Q: What surface of the target does this nanobody cover? The target is the addiction module toxin RelE from Nitrospirillum: MRVILTPQAQAEYIEAIEWYRQQAPGLDKRLRAAFADTRKRIAAGPLRFPSTIGGTRRARLRDFPYLVIYRLAGDTIQVVAFFHTSRRPRQWQRRM

The starting nanobody is: EVQLQASGGGFVQPGGSLRLSCAASGATGRGIGSGWFRQAPGKEREFVSAIGSGSINSHYYADSVKGRFTISRDNSKNTVYLQMNSLRAEDTATYYCAWFIQDEDGDINPYWGQGTQVTVSS

Modelled complex:
């Protein structure tokens, strides 16, 4: 199955990359690797992650405080949010 | 190699308007979206707006600018625009455009333009 990001999820992911780039050398590279691993795990079993609102599911990144919020659209997995766990969930839920 | 030229910043009174432009030249790769970010002195860079390639409803806005800012794209000029209306002092920042390019591993990489200063002051 193909994994794509909405423009808003793209922007959130890029914000996270820039944040970790500023914190320490190599943290942005580790974030990218963690998200790549999460995309592979979702593609391998898209229904095994917990359900949430609006027909979406959530997968947590390893080692980083982010949630990947996604939905199934045909044979495509659409990531609708790349969301820091300390932020209020309503911020991404309004996109539904 | 992609090059981004951002322009349109300036000084404006509260309630005024500005239009930012970001023109891309060179090989842009697999562009999948464009966006605007801003950074005020002493603050973290924050998201403003983004627009995806293709579909209707492929654009969105930070809550702080929704209803006041409009993002658009002219594919014939390879340019993204940010129309900023009803400007407020808290909109004062350096505004950066980004082109979002997907690499061969499927990861998304930003290419940044130089910043353009927007100053809203009475």
């Amino acid at each position: 199955m193909r994994v794509i990001l909405t423009p808003q999820a793209q922007a959130e992911y890029i914000e996270a990359i820039e944040w970790y780039r500023q914190q320490a050398p190599g943290l942005d590279k580790r974030l990218r690797a963690a998200f790549a691993d999460t995309r592979k795990r979702i593609a391998a079993g898209p229904l095994r992650f917990p359900s949430t609102i609006g027909g979406t599911r959530r997968a947590r990144l390893r080692d980083f405080p982010y949630l990947v919020i996604y939905r199934l659209a045909g044979d495509t997995i659409q990531v609708v949010a790349f969301f820091h766990t300390s932020r209020r969930p309503r911020q991404w839920q309004r996109r539904m | 190699e992609v090059q981004l030229q951002a322009s349109g910043g300036g000084f404006v009174q509260p309630g005024g308007s500005l239009r930012l432009s970001c023109a891309a030249s060179g090989a842009t790769g697999r562009g999948i979206g464009s966006g605007w970010f801003r950074q005020a002195p002493g603050k973290e860079r924050e998201f403003v707006s983004a627009i995806g390639s293709g579909s209707i409803n492929s654009h969105y806005y930070a809550d702080s600018v929704k209803g006041r800012f409009t993002i658009s794209r002219d594919n014939s000029k390879n340019t993204v625009y940010l129309q900023m209306n009803s400007l407020r002092a808290e909109d004062t920042a350096t505004y950066y455009c980004a082109w979002f390019i997907q690499d061969e591993d499927g990861d998304i990489n930003p290419y940044w333009g130089q910043g353009t200063q927007v100053t809203v002051s009475s």

A: It covers a helix near the target's N-terminus, from P7 to about E18, with the preceding strand and a second helix carrying R32. Numbering runs sequentially along each chain, without an antibody scheme. All structures and outcomes here come from computed interfaces, not from measured affinities. Each round mutates the template, meaning the best binder so far.

Q: Round one makes I51→L and G52→E in CDR2, where both residues graze the target's P7. What happens?

A: The predicted loss is large, and the variant finds no reliable placement. Glutamate may crowd a spot where glycine fits, though the leucine could also contribute. The starting design remains the template.

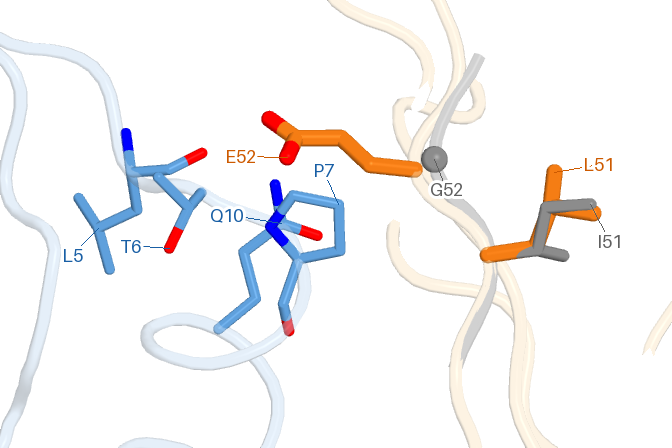
G52→E and I51→L, overlaid on the earlier pose near target L5, T6, P7 and Q10, with old side chains gray, new ones orange and target residues blue. In every panel, a dashed line is a polar contact in that particular model; the text goes by what most predictions agree on, which may be fewer bonds.

Q: Next come S58→G in CDR2 and F100→R in CDR3. S58 brushes the target's P7, while F100 rests against its Q10 and I14.

A: This pair comes out behind in the prediction and is dropped. The docking is uncertain, but a charged arginine plausibly suits the greasy I14 poorly.

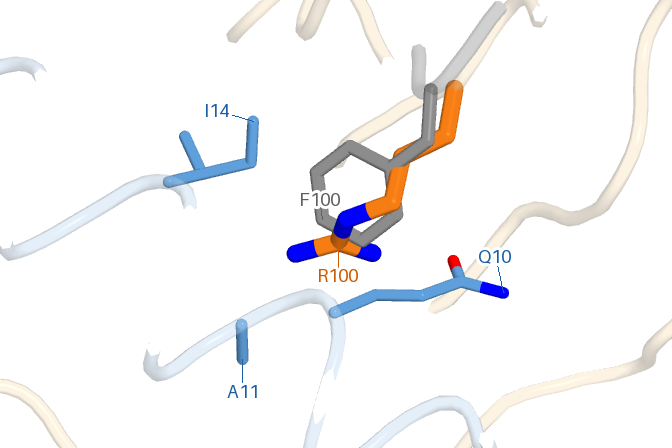
F100→R beside target Q10, A11 and I14.

Q: What about F100→S with D107→N? Besides F100's contacts, this involves CDR3's D107, which lies against the target's Y13, hydrogen-bonds to it and forms a salt bridge with its R32.

A: The prediction is about level, so the template stays. S100 keeps only Q10, and N107 merely skims the R32 helix. The binder repositions, its R30 hydrogen-bonding to the target's V3 backbone and its I32 reaching L5, which may offset the losses.

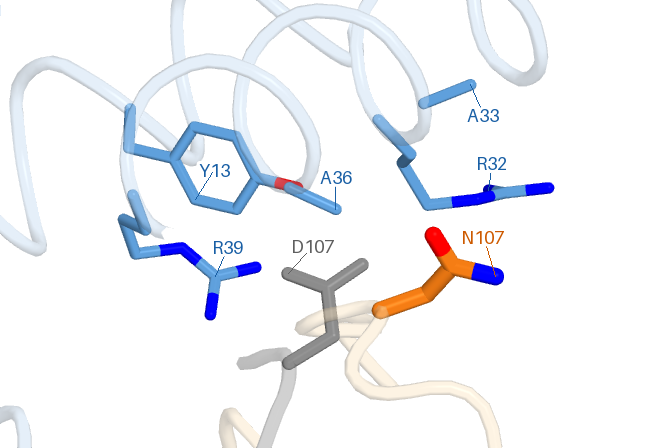
D107→N with target Y13, R32, A33, A36 and R39.

Q: Round four pairs G33→L in CDR1 with I108→T in CDR3. G33 just reaches the target's Q10; I108 nestles among its L5, Q10 and Y13, with a backbone hydrogen bond to R32.

A: The pair falls far behind in the prediction, with no dependable docking, and is discarded. Leucine may be too bulky at 33, or threonine too polar at 108.

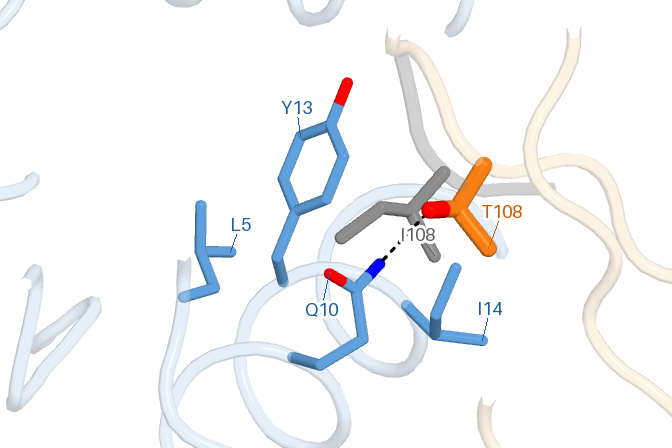
I108→T among target L5, Q10, Y13 and I14.

Q: And I32→G alone? This CDR1 isoleucine leans on the target's Q10.

A: It gives a predicted gain and enters the template. G32 hardly contacts Q10, but the neighbouring G33 backbone now hydrogen-bonds to it. The binder's A50 meets the target's P7 and F100 reaches A11, although F47 loses E15 and N109 its bond to R32. Removing bulk probably lets the loop settle closer.

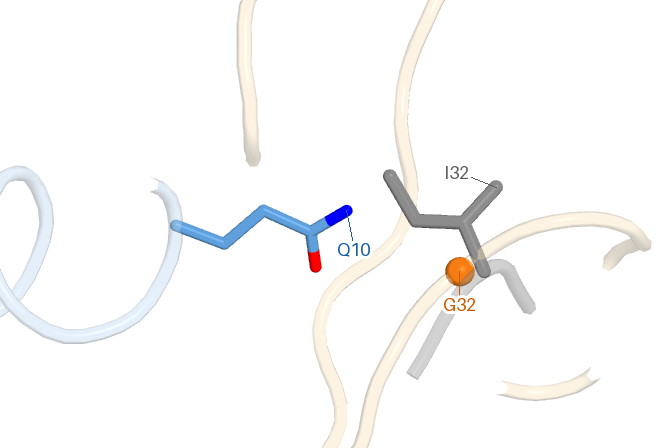
I32→G next to target Q10.

Q: Round six brings I56→D in CDR2 and G106→Y in CDR3. I56 has no lasting contact, and G106 passes lightly by the target's V3, L5 and R39.

A: The variant comes out ahead in the prediction, and both mutations carry forward. Y106 lies against the target's R2 and V3, while D56 stays out of contact. The ring's added coverage of the strand is the likelier cause, though this round cannot separate the two.

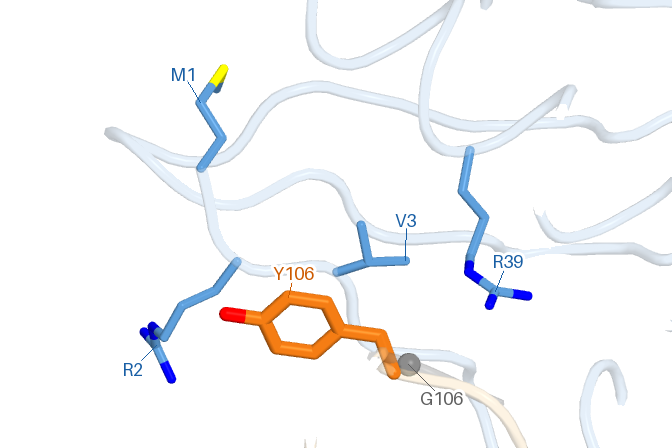
G106→Y with target M1, R2, V3 and R39.

Q: How do G29→S and D105→S fare? G29 in CDR1 makes no regular contact, and the backbone of D105 in CDR3 hydrogen-bonds to the target's R39.

A: They bring a predicted loss and are left out. S105 keeps that bond and S29 gains no partner, so the contacts don't explain it.

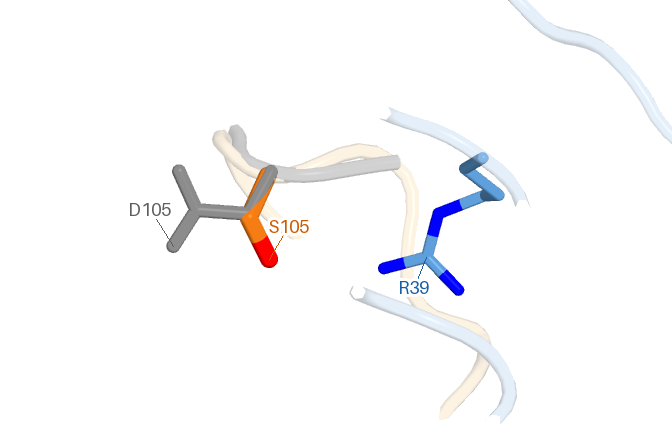
D105→S beside target R39.

Q: Round eight makes I108→V and P110→L in CDR3. I108 now touches the target's L5, Q10, Y13 and I14, and P110 also sits on I14.

A: A large predicted loss leaves the template as it is. V108 retains only Y13 and the backbone bond to R32, while L110 still meets I14. The binder moves, breaking G33's bond to Q10. Valine may underfill the site, or losing proline may loosen the loop.

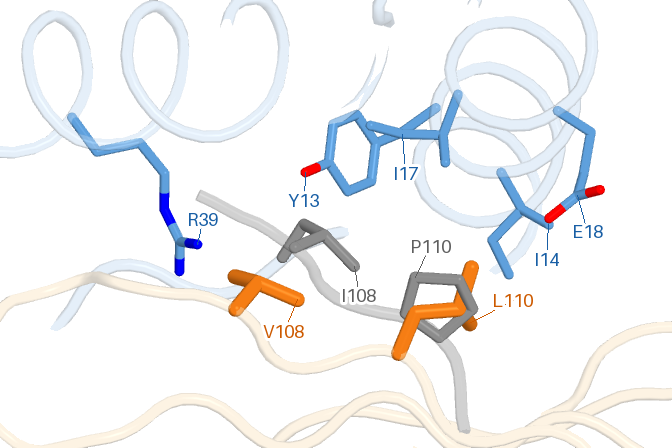
I108→V and P110→L, with the old binder overlaid on the new pose, near target Y13, I14, I17, E18 and R39.

Q: Then G33→Q with N109→D? G33 has its backbone bond to the target's Q10, and N109 in CDR3 only grazes its R32.

A: The prediction puts this far behind, without a trustworthy pose, so neither is kept. Aspartate might seem a natural partner for R32, which points suspicion toward a side chain crowding position 33.

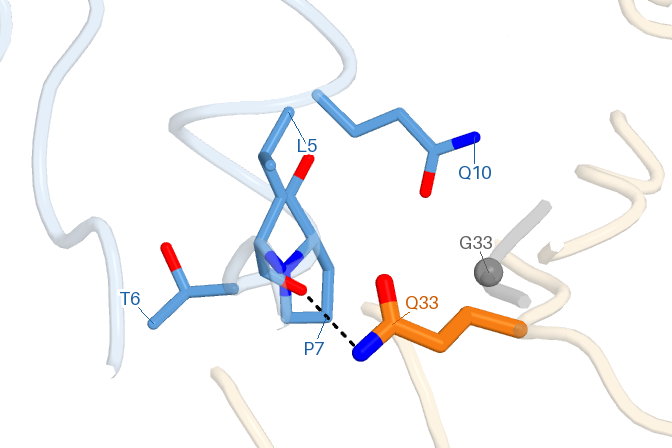
G33→Q near target L5, T6, P7 and Q10.

Q: Round ten makes only Y106→I, replacing the ring against the target's R2 and V3.

A: The result is a steep predicted loss, and tyrosine stays. I106 contacts the target's R39 instead, and the binder's D105 loses its bond there. Being hydrophobic is apparently not enough: a short, branched side chain seems unable to cover the strand as the ring does.

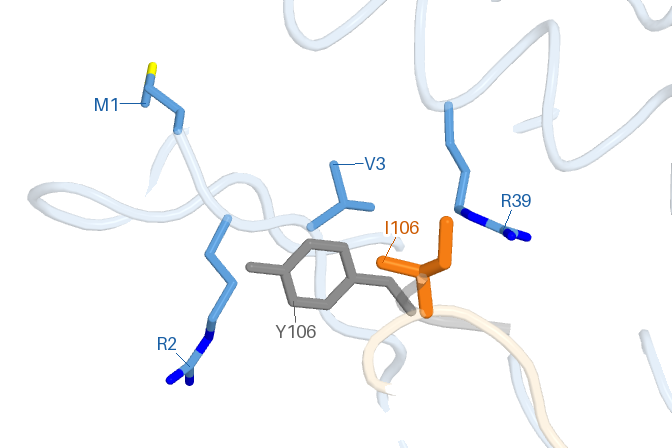
Y106→I with target M1, R2, V3 and R39.

Q: What does F100→I do? The phenylalanine now spans the target's Q10, A11 and I14.

A: It lands far behind in the prediction and is rejected. I100 misses A11 and the binder shifts, costing Y106 its contact with R2 and D107 its hydrogen bond to Y13. The ring probably helps seat this arrangement, although serine was tolerated alongside N107 in an earlier template that also repositioned.

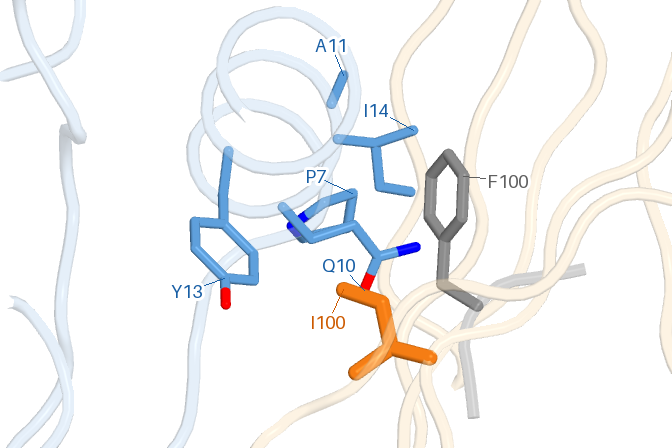
F100→I against target P7, Q10, A11, Y13 and I14.

Q: Round twelve combines D107→G and N109→I. D107 bonds to the target's Y13 and pairs with both R32 and R39, while N109 brushes R32.

A: The predicted loss is large, so the template holds. G107 scarcely reaches R39, I109 has no stable partner, and the binder's Q102 and Y106 leave the target's strand. Losing the acid and gaining flexibility may together rearrange the loop; the milder N107 came out level in round three.

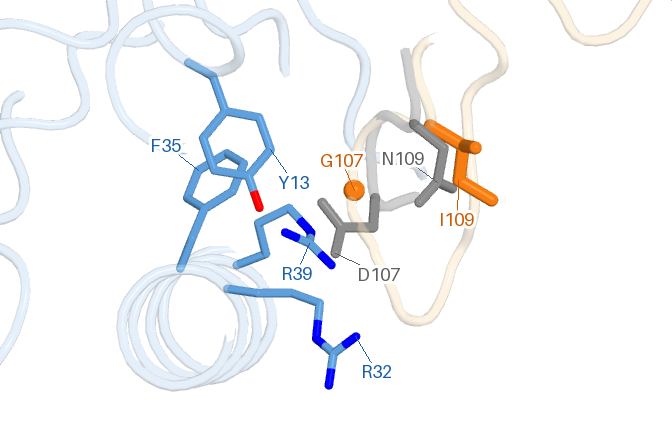
D107→G and N109→I near target Y13, R32, F35 and R39.

Q: What of G33→R and D105→F? The old residues hydrogen-bond through their backbones to the target's Q10 and R39, respectively.

A: This variant trails badly in the prediction, cannot be placed with confidence and is set aside. Every side chain tried at 33 has coincided with uncertain docking, suggesting little room there, though each came with another mutation.

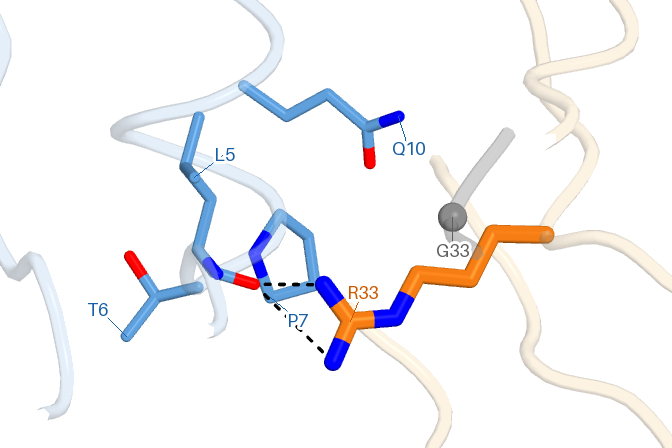
G33→R near target L5, T6, P7 and Q10.

Q: Round fourteen joins I108→T and P110→L, at the residues covering the target's L5, Q10, Y13 and I14.

A: Another large predicted loss leaves the template unchanged. T108 keeps the backbone bond to R32 and adds a hydrogen bond to R39, but gives up its nonpolar contacts. L110 touches I14 and I17 as the binder shifts. The new contacts seem poor compensation for isoleucine's fit, though L110 may itself be harmful.

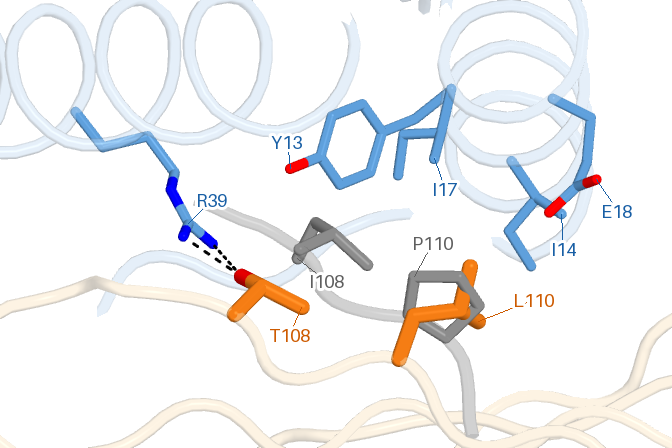
I108→T and P110→L, with the old binder overlaid on the new pose, near target Y13, I14, I17, E18 and R39.

Q: And Y106→W with I108→T? Y106 covers the target's R2 and V3, and I108 fills the space between its L5 and Y13.

A: They come out far behind in the prediction, with no convincing pose, and are dropped. Since every variant containing T108 fares badly, this says little about tryptophan itself.

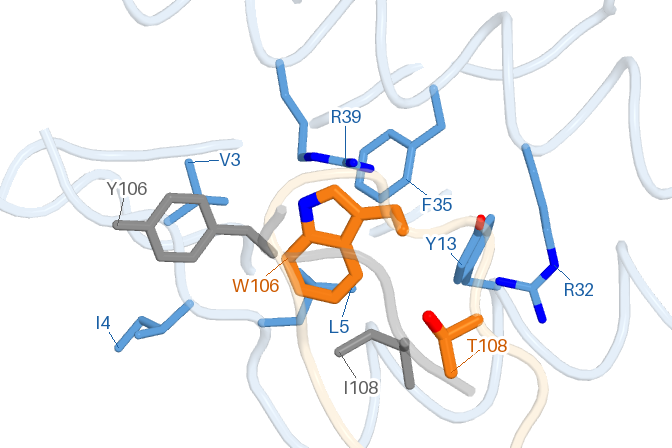
Y106→W and I108→T, overlaid on the earlier pose near target V3, I4, L5, Y13, R32, F35 and R39.

Q: Round sixteen makes G32→I and Y106→G. G32 skims the target's Q10, and Y106 rests on its R2 and V3.

A: The predicted loss is heavy, and the template stands. I32 and G106 make only glancing contacts, the binder moves, and G33's bond to Q10 disappears. This is the starting design plus D56, which suggests that the earlier gains came mainly from positions 32 and 106.

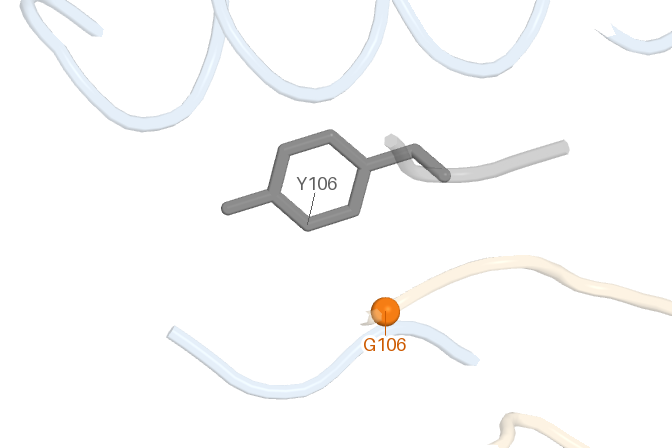
Y106→G, with the old binder overlaid on the new pose and no target residue close enough to be drawn.

Q: How about G32→V with I101→W? G32 lightly touches the target's Q10, and I101 in CDR3 has no persistent contact.

A: This yields a predicted gain and becomes the template. The backbone bond to Q10 passes from G33 to V32, and N109 again hydrogen-bonds to the target's R32. W101 stays off the target. Valine may fit where the larger isoleucine did not, or tryptophan may brace the loops; neither can claim sole credit.

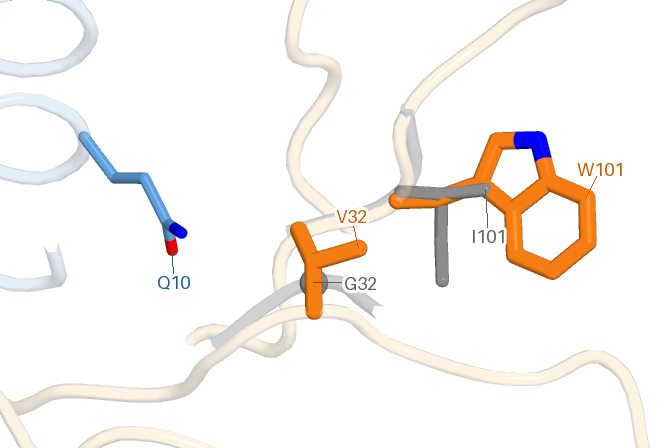
G32→V and I101→W with target Q10.

Q: Round eighteen makes R30→G and D105→S. R30 in CDR1 has no consistent partner, and D105's backbone bonds to the target's R39.

A: The prediction is essentially unchanged, so the template is retained. G30 stays out of contact and S105 preserves the bond, which needs no particular side chain. That hints that G29→S caused round seven's loss, although the templates differ.

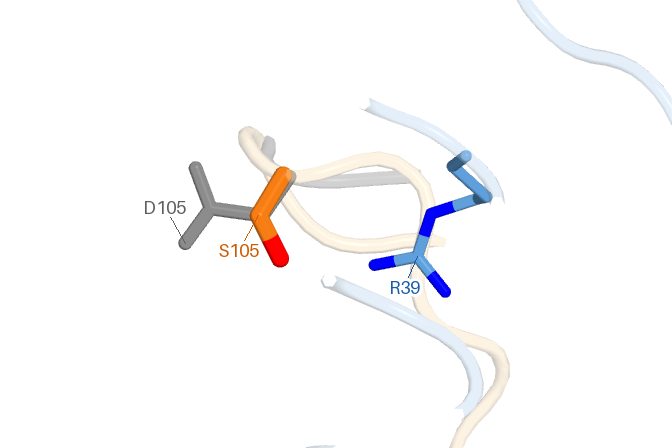
D105→S beside target R39.

Q: Which design is best overall?

A: The one from round seventeen, carrying I32→V, I56→D, I101→W and G106→Y. It comes out far ahead of the start in the prediction, with a confidently modelled interface.

Its sequence is: EVQLQASGGGFVQPGGSLRLSCAASGATGRGVGSGWFRQAPGKEREFVSAIGSGSDNSHYYADSVKGRFTISRDNSKNTVYLQMNSLRAEDTATYYCAWFWQDEDYDINPYWGQGTQVTVSS

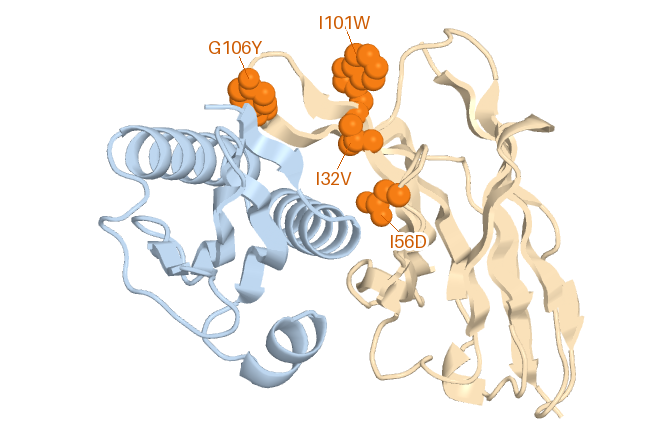
The final complex, with the target pale blue, the binder pale orange and side chains that differ from the start as orange spheres.

Q: What does this target want from a binder?

A: The predictions favor nonpolar cover for the target's first helix and strand: I108 among L5, Q10, Y13 and I14, F100 across Q10, A11 and I14, P110 on I14, and a tyrosine at 106 against R2 and V3. The binder's framework residues F37, F47, Y60 and W112 extend that aromatic cover along the helix, though none is varied here.

Polar contacts complete the modelled interface. The binder's D107 engages the target's Y13 and R32, N109 also bonds to R32, and the backbones at 32 and 105 meet Q10 and R39. In CDR1, the predictions favor glycine at 33, and glycine or valine (seen only with W101) at 32.

They disfavor isoleucine at 32, 100 or 106. With less certainty, because the mutations came in pairs, they also argue against bulk at 33 or 52, smaller or polar residues at 108, glycine at 107 and leucine at 110.